# Reshaping a minibinder against a PaaI-like thioesterase

A loop leucine, lying within reach of a helix rich in lysine and arginine, was the most distinctive residue of this site on the acyl-coenzyme A thioesterase PaaI-like protein from Rhodobacterales. All structures and binding effects described here were predicted by computation, and none was measured.

Target sequence: MSSLPSDPKLVKRLTALMGMMPFGAALGVEVIAAADGTVTLEAPLTPPFEAPPGCFAASSVGALGDMAAMLSVTTKLPLTDAMSTMDFTIKMLGNSQGARLRAVGQAKQVGKNTCVGAADIFVQQNGEWIACGTLIATGRRTTLG

Starting minibinder, 65 residues long: MIIRINVDGKPVRMTANTAEQMRKALTYLGLIAEEYGDKMSDKERKQLERAKKRTRKELKKELAR

Structure prediction before any mutation:
Amino acid sequence: MSSLPSDPKLVKRLTALMGMMPFGAALGVEVIAAADGTVTLEAPLTPPFEAPPGCFAASSVGALGDMAAMLSVTTKLPLTDAMSTMDFTIKMLGNSQGARLRAVGQAKQVGKNTCVGAADIFVQQNGEWIACGTLIATGRRTTLG
Amino acid sequence: MIIRINVDGKPVRMTANTAEQMRKALTYLGLIAEEYGDKMSDKERKQLERAKKRTRKELKKELAR
């Protein structure tokens, strides 16, 4: 993770988008890196998003993964367009205890109306990023808003 | 608040209800103007400038609370 490709313009765009989304703001999502077709997000553990205490709830892991997957597709779209998630499947791999989550999203297919993104989600334990979940999502290409 | 503009005939909508959201919306409107300004009609550009002005006014109200 020490040499993540990142475009400052994409980070600025996605940070602005995340700041306008109430759930992203509530979860404390940070855009760590963004490049063509890939986005890295992180979020801290906070009480509303625990289950049990000390652990990220599965719904929190799914939320961060969904955002990373869809924002990775968004990097390939014009500023006027955004993604609306149609569905996602998450597989919890265990290891939900830790102070931070990281989701690494990758665009898989950018179609005219339908796009596919994927995300791998990690929790930080003892200074290492440990696999926590894996996700694939289908989204509808829409106008922003 | 709801922010509505048109960019090259395409409607774009944003919702901003907190000061932070309003700051982010202003950033995004600036990015749209920078990238799409040449493709926007005079009417669309005026609409965008009015949207920025209204958002700044609402931001000032939020910061005064």

That leucine was target L79, and in the starting model it met Y28, E35 and Y36 from the binder's first helix. Binder Q21, K24, T27, Y28 and L31 lay along the target's helical stretch from K12 to M20. The binder's second strand added backbone hydrogen bonds from its own R13 to target L144 and G145, plus a salt bridge from its K10 to target D81.

Each variant was compared with the parent sequence, meaning the best design up to that point. All changes were in the binder.

## P11D

P11D came out ahead in the prediction and was carried forward. This second-strand position lay at the fringe of the interface, where proline only grazed target T143 and aspartate grazed T143 and L144. Elsewhere, binder E34 gained a salt bridge with target K9, while binder K10 lost its contact with target T143 and binder Y36 lost its hydrogen bond to the target L79 backbone. Proline restricts the backbone and lacks an amide hydrogen, so replacing it may have let the strand settle more comfortably.

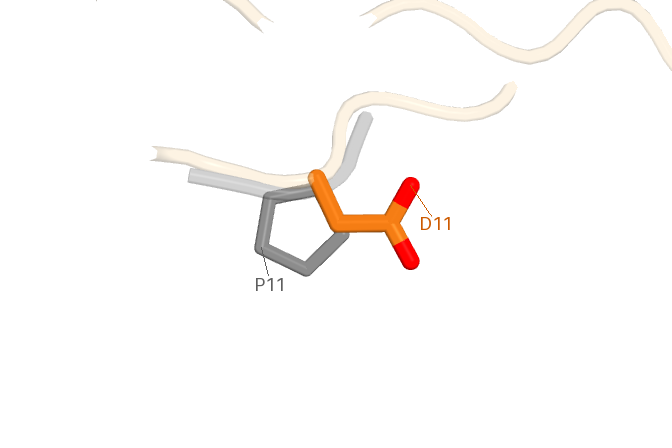
P11D is shown with the old side chain in gray and the new one in orange, and no target residue (blue in the close-ups) is near enough to be drawn. In every panel, a dashed line is a polar contact in that particular model; the text follows the consensus of the predictions, so the two can differ.

## E35D

The E35D variant ranked far lower than the parent sequence. Glutamate had rested against target L79 from the binder's first helix, but with aspartate the binder could not be placed reliably. Since the charge was unchanged, the likely causes were shorter reach and aspartate's weaker preference for helices.

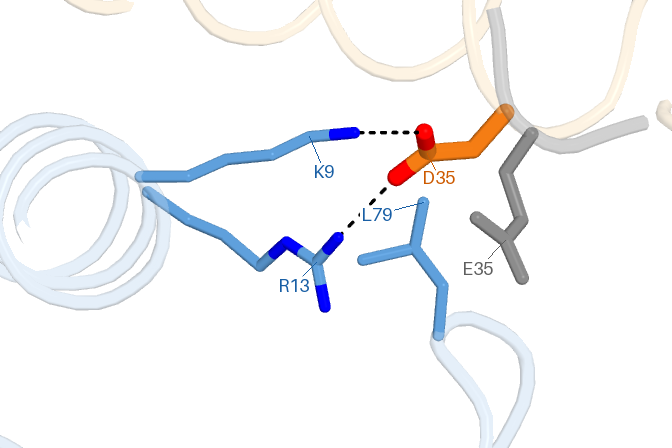
E35D is shown with target K9, R13 and L79.

## Y28N

With Y28N, the design fell far behind in the prediction. From the middle of the binder helix, tyrosine had contacted target R13, A16, L17, M20, L79 and L144, and had hydrogen-bonded to R13 and the L79 backbone on the target. The variant sat in a different orientation, with asparagine touching target L79 and hydrogen-bonding to the backbone at L79 and D81. Those polar contacts apparently could not replace a ring that spanned the target's helix and loops.

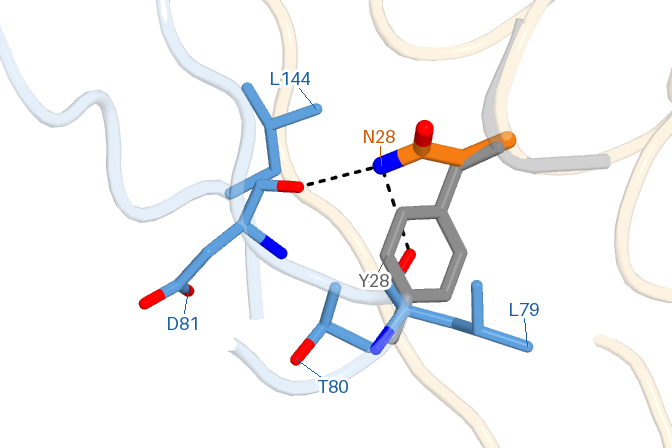
Y28N is shown with target L79, T80, D81 and L144, with the old binder laid onto the new pose.

## Y36E

Y36E also ranked far lower. This helix tyrosine had leaned on target L79, and the glutamate variant gave no dependable model of the complex. An aromatic ring can cover a leucine's nonpolar surface, whereas a carboxylate prefers water, which probably made it a poor substitute.

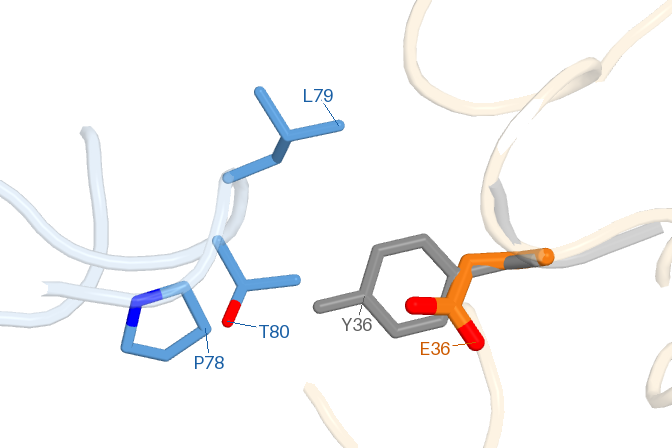
Y36E is laid onto the earlier design's pose beside target P78, L79 and T80.

## Y28I

The Y28I change left the design far behind the parent sequence. Where tyrosine had reached both the target helix and target L79, isoleucine yielded no trustworthy arrangement. Hydrophobicity alone seemed insufficient: isoleucine is shorter, branches near the backbone and has no hydroxyl for hydrogen bonding.

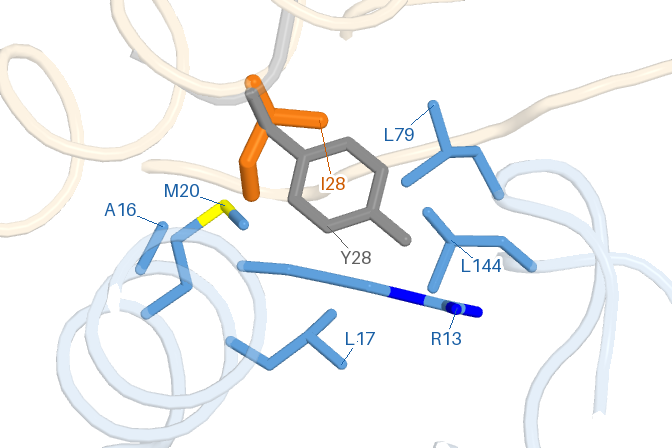
Y28I is laid onto the earlier design's pose among target R13, A16, L17, M20, L79 and L144.

## E34R

Reversing a charge with E34R put the variant far behind in the prediction. The helix glutamate had formed a salt bridge with target K9, and with arginine the binder's position became uncertain. A plausible reading is that the change both removed an attraction and brought positive charge toward target K9, K12 and R13.

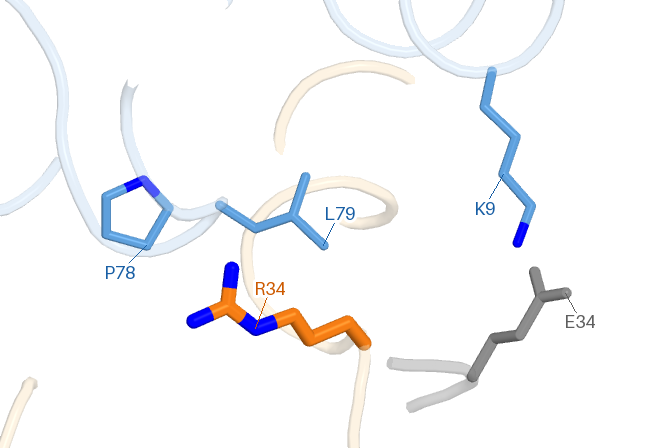
E34R is laid onto the earlier design's pose near target K9, P78 and L79.

## T15V

T15V ranked higher, making P11D/T15V the parent sequence. Threonine and valine each only brushed target M20 from the binder's second strand, so the contacts did not explain the gain. The two have similar shapes and both suit strands, with valine carrying a methyl in place of the hydroxyl.

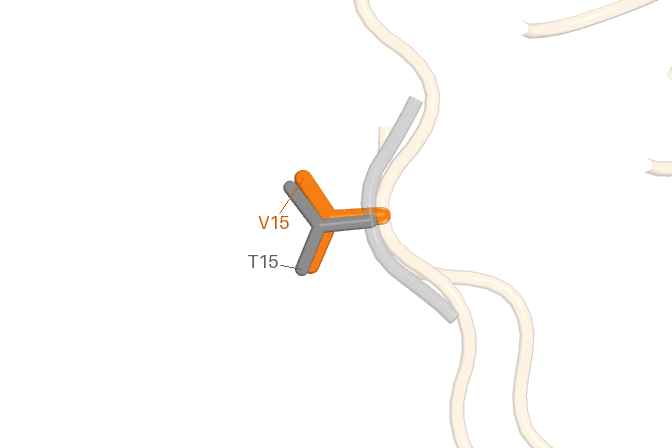
T15V is shown with no target residue close enough to be drawn.

## Y28E

Y28E came out far behind in the prediction. No convincing complex emerged once glutamate replaced the tyrosine. An acid might in principle pair with target R13, but it would also face target A16, L17, M20 and L144. As with asparagine and isoleucine, the likely problem was losing a large ring that offered nonpolar contact and hydrogen bonding together.

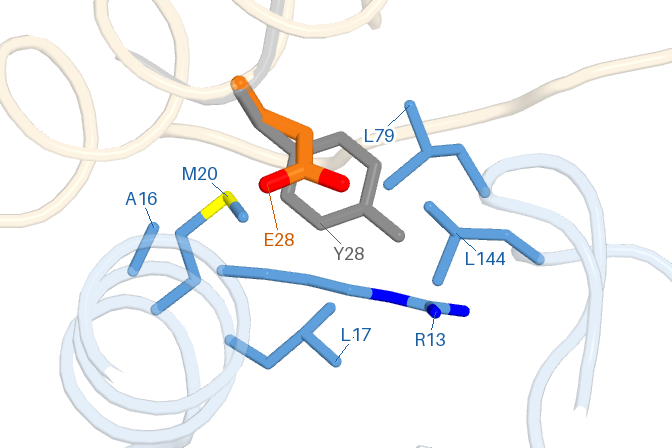
Y28E is laid onto the earlier design's pose with target R13, A16, L17, M20, L79 and L144.

## Q21L

The prediction ranked Q21L far lower than the parent sequence. Glutamine, early in the binder helix, had lain against target M20, and leucine kept that contact. Leucine beside methionine is ordinarily a reasonable match, and the contacts left the drop unexplained. The polar amide may have suited this position in a way that contact with target M20 did not reveal.

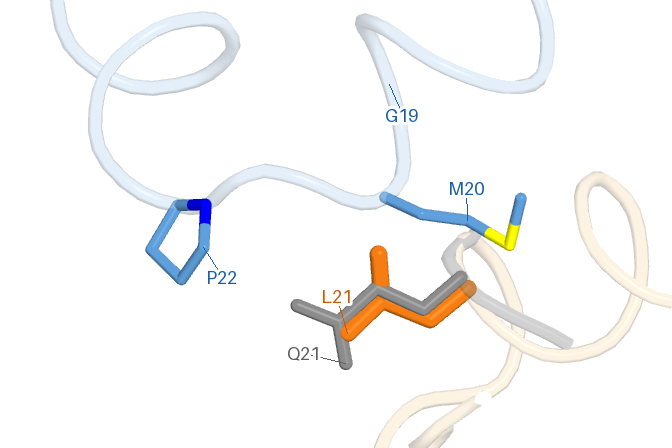
Q21L is shown with target G19, M20 and P22.

## K24T

K24T ranked lower. Lysine had stretched across target A16 and G19; threonine kept both and added target M20, while binder T27 lost contact with target A16. The extra contact therefore brought no net benefit. Threonine's branched side chain is less favorable in a helix and may have disturbed the local fit.

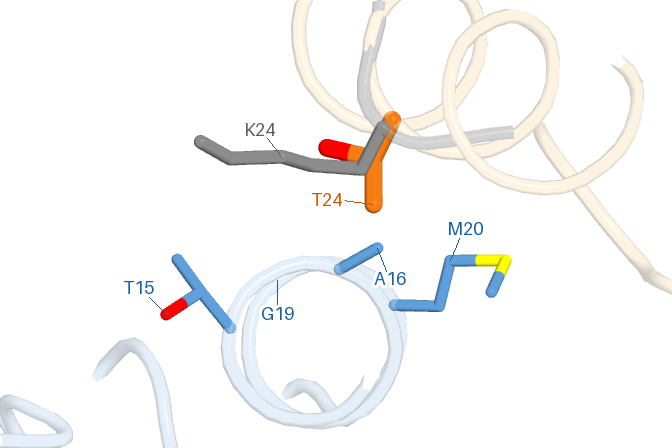
K24T is shown with target T15, A16, G19 and M20.

## L31D

The L31D variant finished far behind in the prediction. This helix leucine had nestled against target K12 and R13, and aspartate left the binder without a reliable placement. Although both target residues are positive, their charges sit at the ends of long hydrocarbon stems. Leucine probably used those stems as a nonpolar surface, which a short acid could not do.

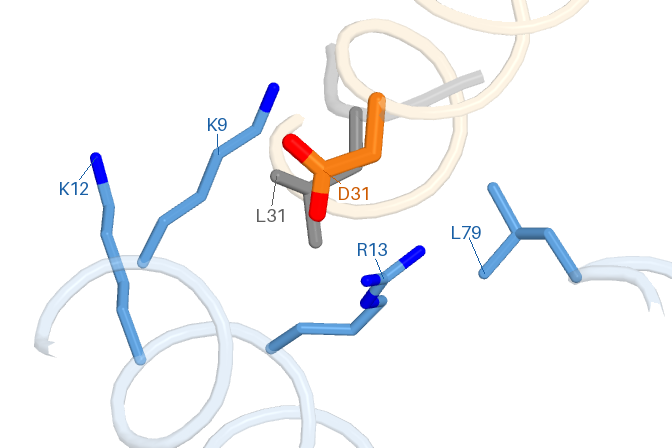
L31D is shown with target K9, K12, R13 and L79.

## L31F

L31F, at the same position, ranked far lower as well. Phenylalanine retained the contacts with target K12 and R13 and also reached target L79, but binder Y28 lost its hydrogen bond to target R13. The larger ring may have crowded that neighboring interaction. Together with L31D, this suggested that both size and nonpolar character mattered here.

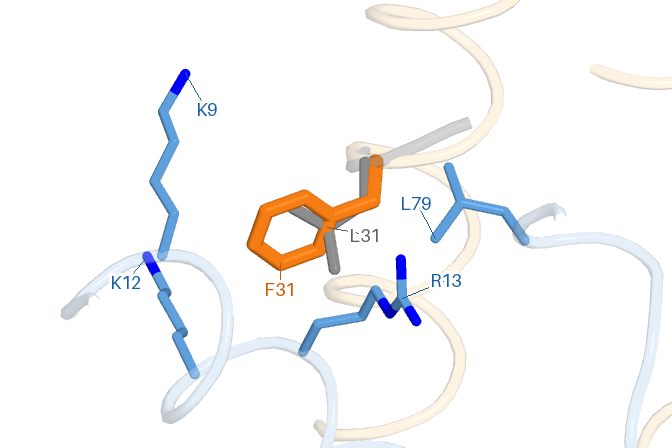
L31F is shown with target K9, K12, R13 and L79.

## T27D

With T27D the design came out ahead, and the parent sequence became P11D/T15V/T27D. Threonine had touched target K12 and A16, whereas aspartate touched only K12. Negative charge beside that lysine may have improved the electrostatic match, although no salt bridge appeared in the model. Aspartate had fared very differently one helical turn away at binder position 31, so a nearby lysine was not enough to predict its effect.

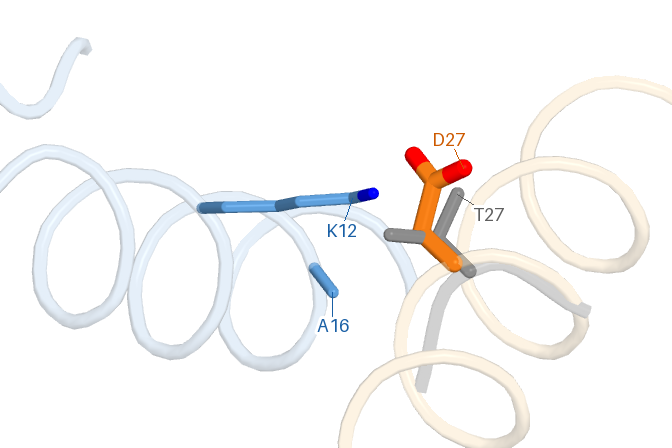
T27D is shown with target K12 and A16.

## V15Q

V15Q ranked about level with the parent sequence, so valine stayed. Like valine, glutamine made only glancing contact with target M20. A tie between such different side chains suggested a fairly tolerant strand position and argued against hydrophobicity as the reason for the T15V gain.

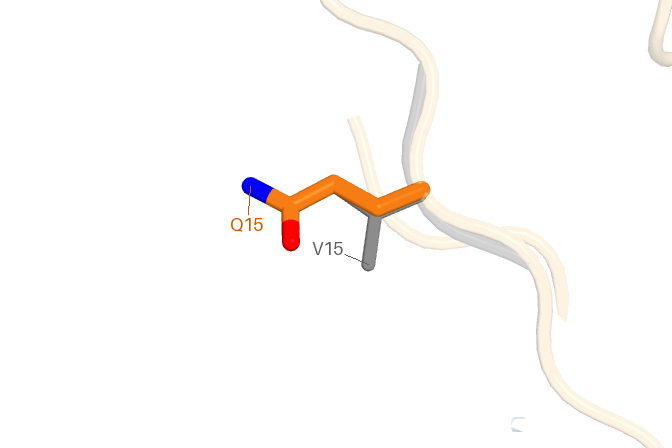
V15Q is shown with no target residue near enough to be drawn.

## Q21W

Q21W dropped the design far behind in the prediction. Glutamine had contacted target M20, but the tryptophan variant could not be positioned with confidence. Bulk may have contributed, yet the much smaller leucine had also done poorly. What the two changes shared was replacing a flexible polar side chain with a hydrophobic one.

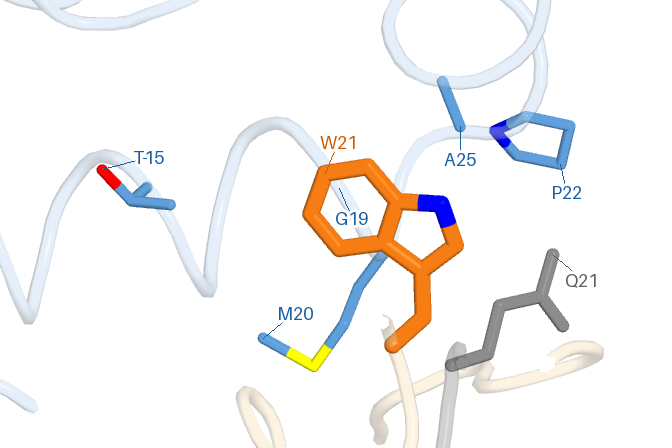
Q21W is shown with target T15, G19, M20, P22 and A25.

## K24H

The K24H variant came out roughly even, and lysine was retained. Histidine preserved the contacts with target A16 and G19 and added target T15. Because histidine is mostly neutral, a full positive charge seemed unnecessary here. Unlike threonine, neither lysine nor histidine branches at its first side-chain carbon, which may explain why both fitted.

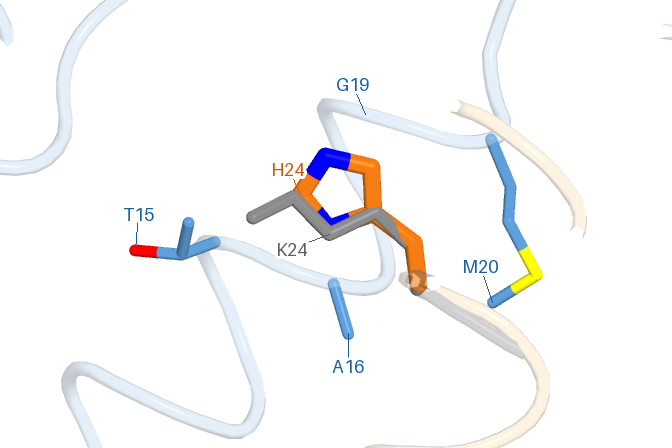
K24H is shown with target T15, A16, G19 and M20.

## E34R on P11D/T15V/T27D

Repeated on the newer parent sequence, E34R ranked lower and was not kept. This time the complex could be modelled: the salt bridge to target K9 was gone, arginine sat near the like-charged target K12, and binder Y36 lost a contact with target T80. The setback was smaller than before, but both results fitted a preference for an acid facing these lysines.

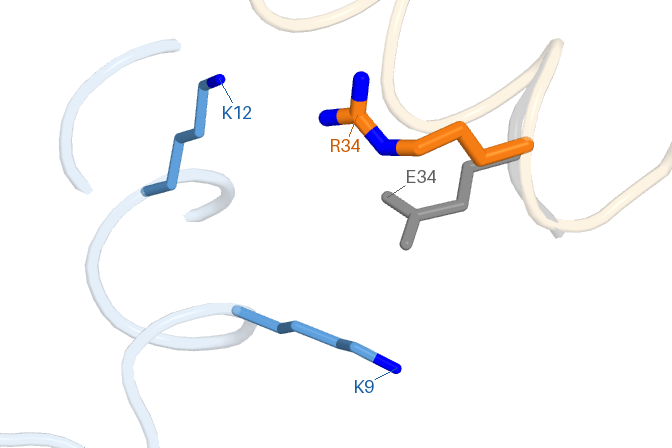
E34R is shown with target K9 and K12.

## The resulting design: P11D/T15V/T27D

The best design overall was P11D/T15V/T27D, which ranked far higher than the starting minibinder and had a confidently predicted interface.

Final sequence: MIIRINVDGKDVRMVANTAEQMRKALDYLGLIAEEYGDKMSDKERKQLERAKKRTRKELKKELAR

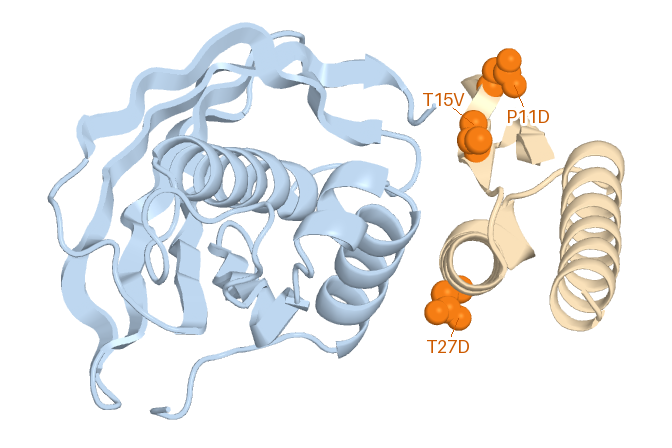
The whole final complex is shown with the target in pale blue, the binder in pale orange and the side chains of P11D/T15V/T27D as orange spheres.

## What this target wants from a binder

The predictions favored a binder helix anchored by tyrosine at position 28, bridging the target's helix and loops, with a medium-sized nonpolar leucine at 31. Binder L31, I32, E35 and Y36 gathered around target L79, with glutamate's length preferred at 35 and an aromatic ring over an acid at 36. The binder strand kept its backbone pairing with target L144 and G145 and its salt bridge to target D81, though the residues making them were never varied.

Around that core, the predictions favored acids at binder positions 27 and 34, facing target K12 and K9, along with glutamine at 21 and lysine or histidine at 24. At the binder's margins, aspartate was preferred to proline at 11, and valine or glutamine served at 15.

The changes to avoid, by these predictions, were replacing binder Y28, shortening E35, putting acids at 31 or 36, enlarging L31, making 21 hydrophobic, placing threonine at 24 and making 34 positive. Every predicted gain came from a lightly engaged position, with the central side chains left in place.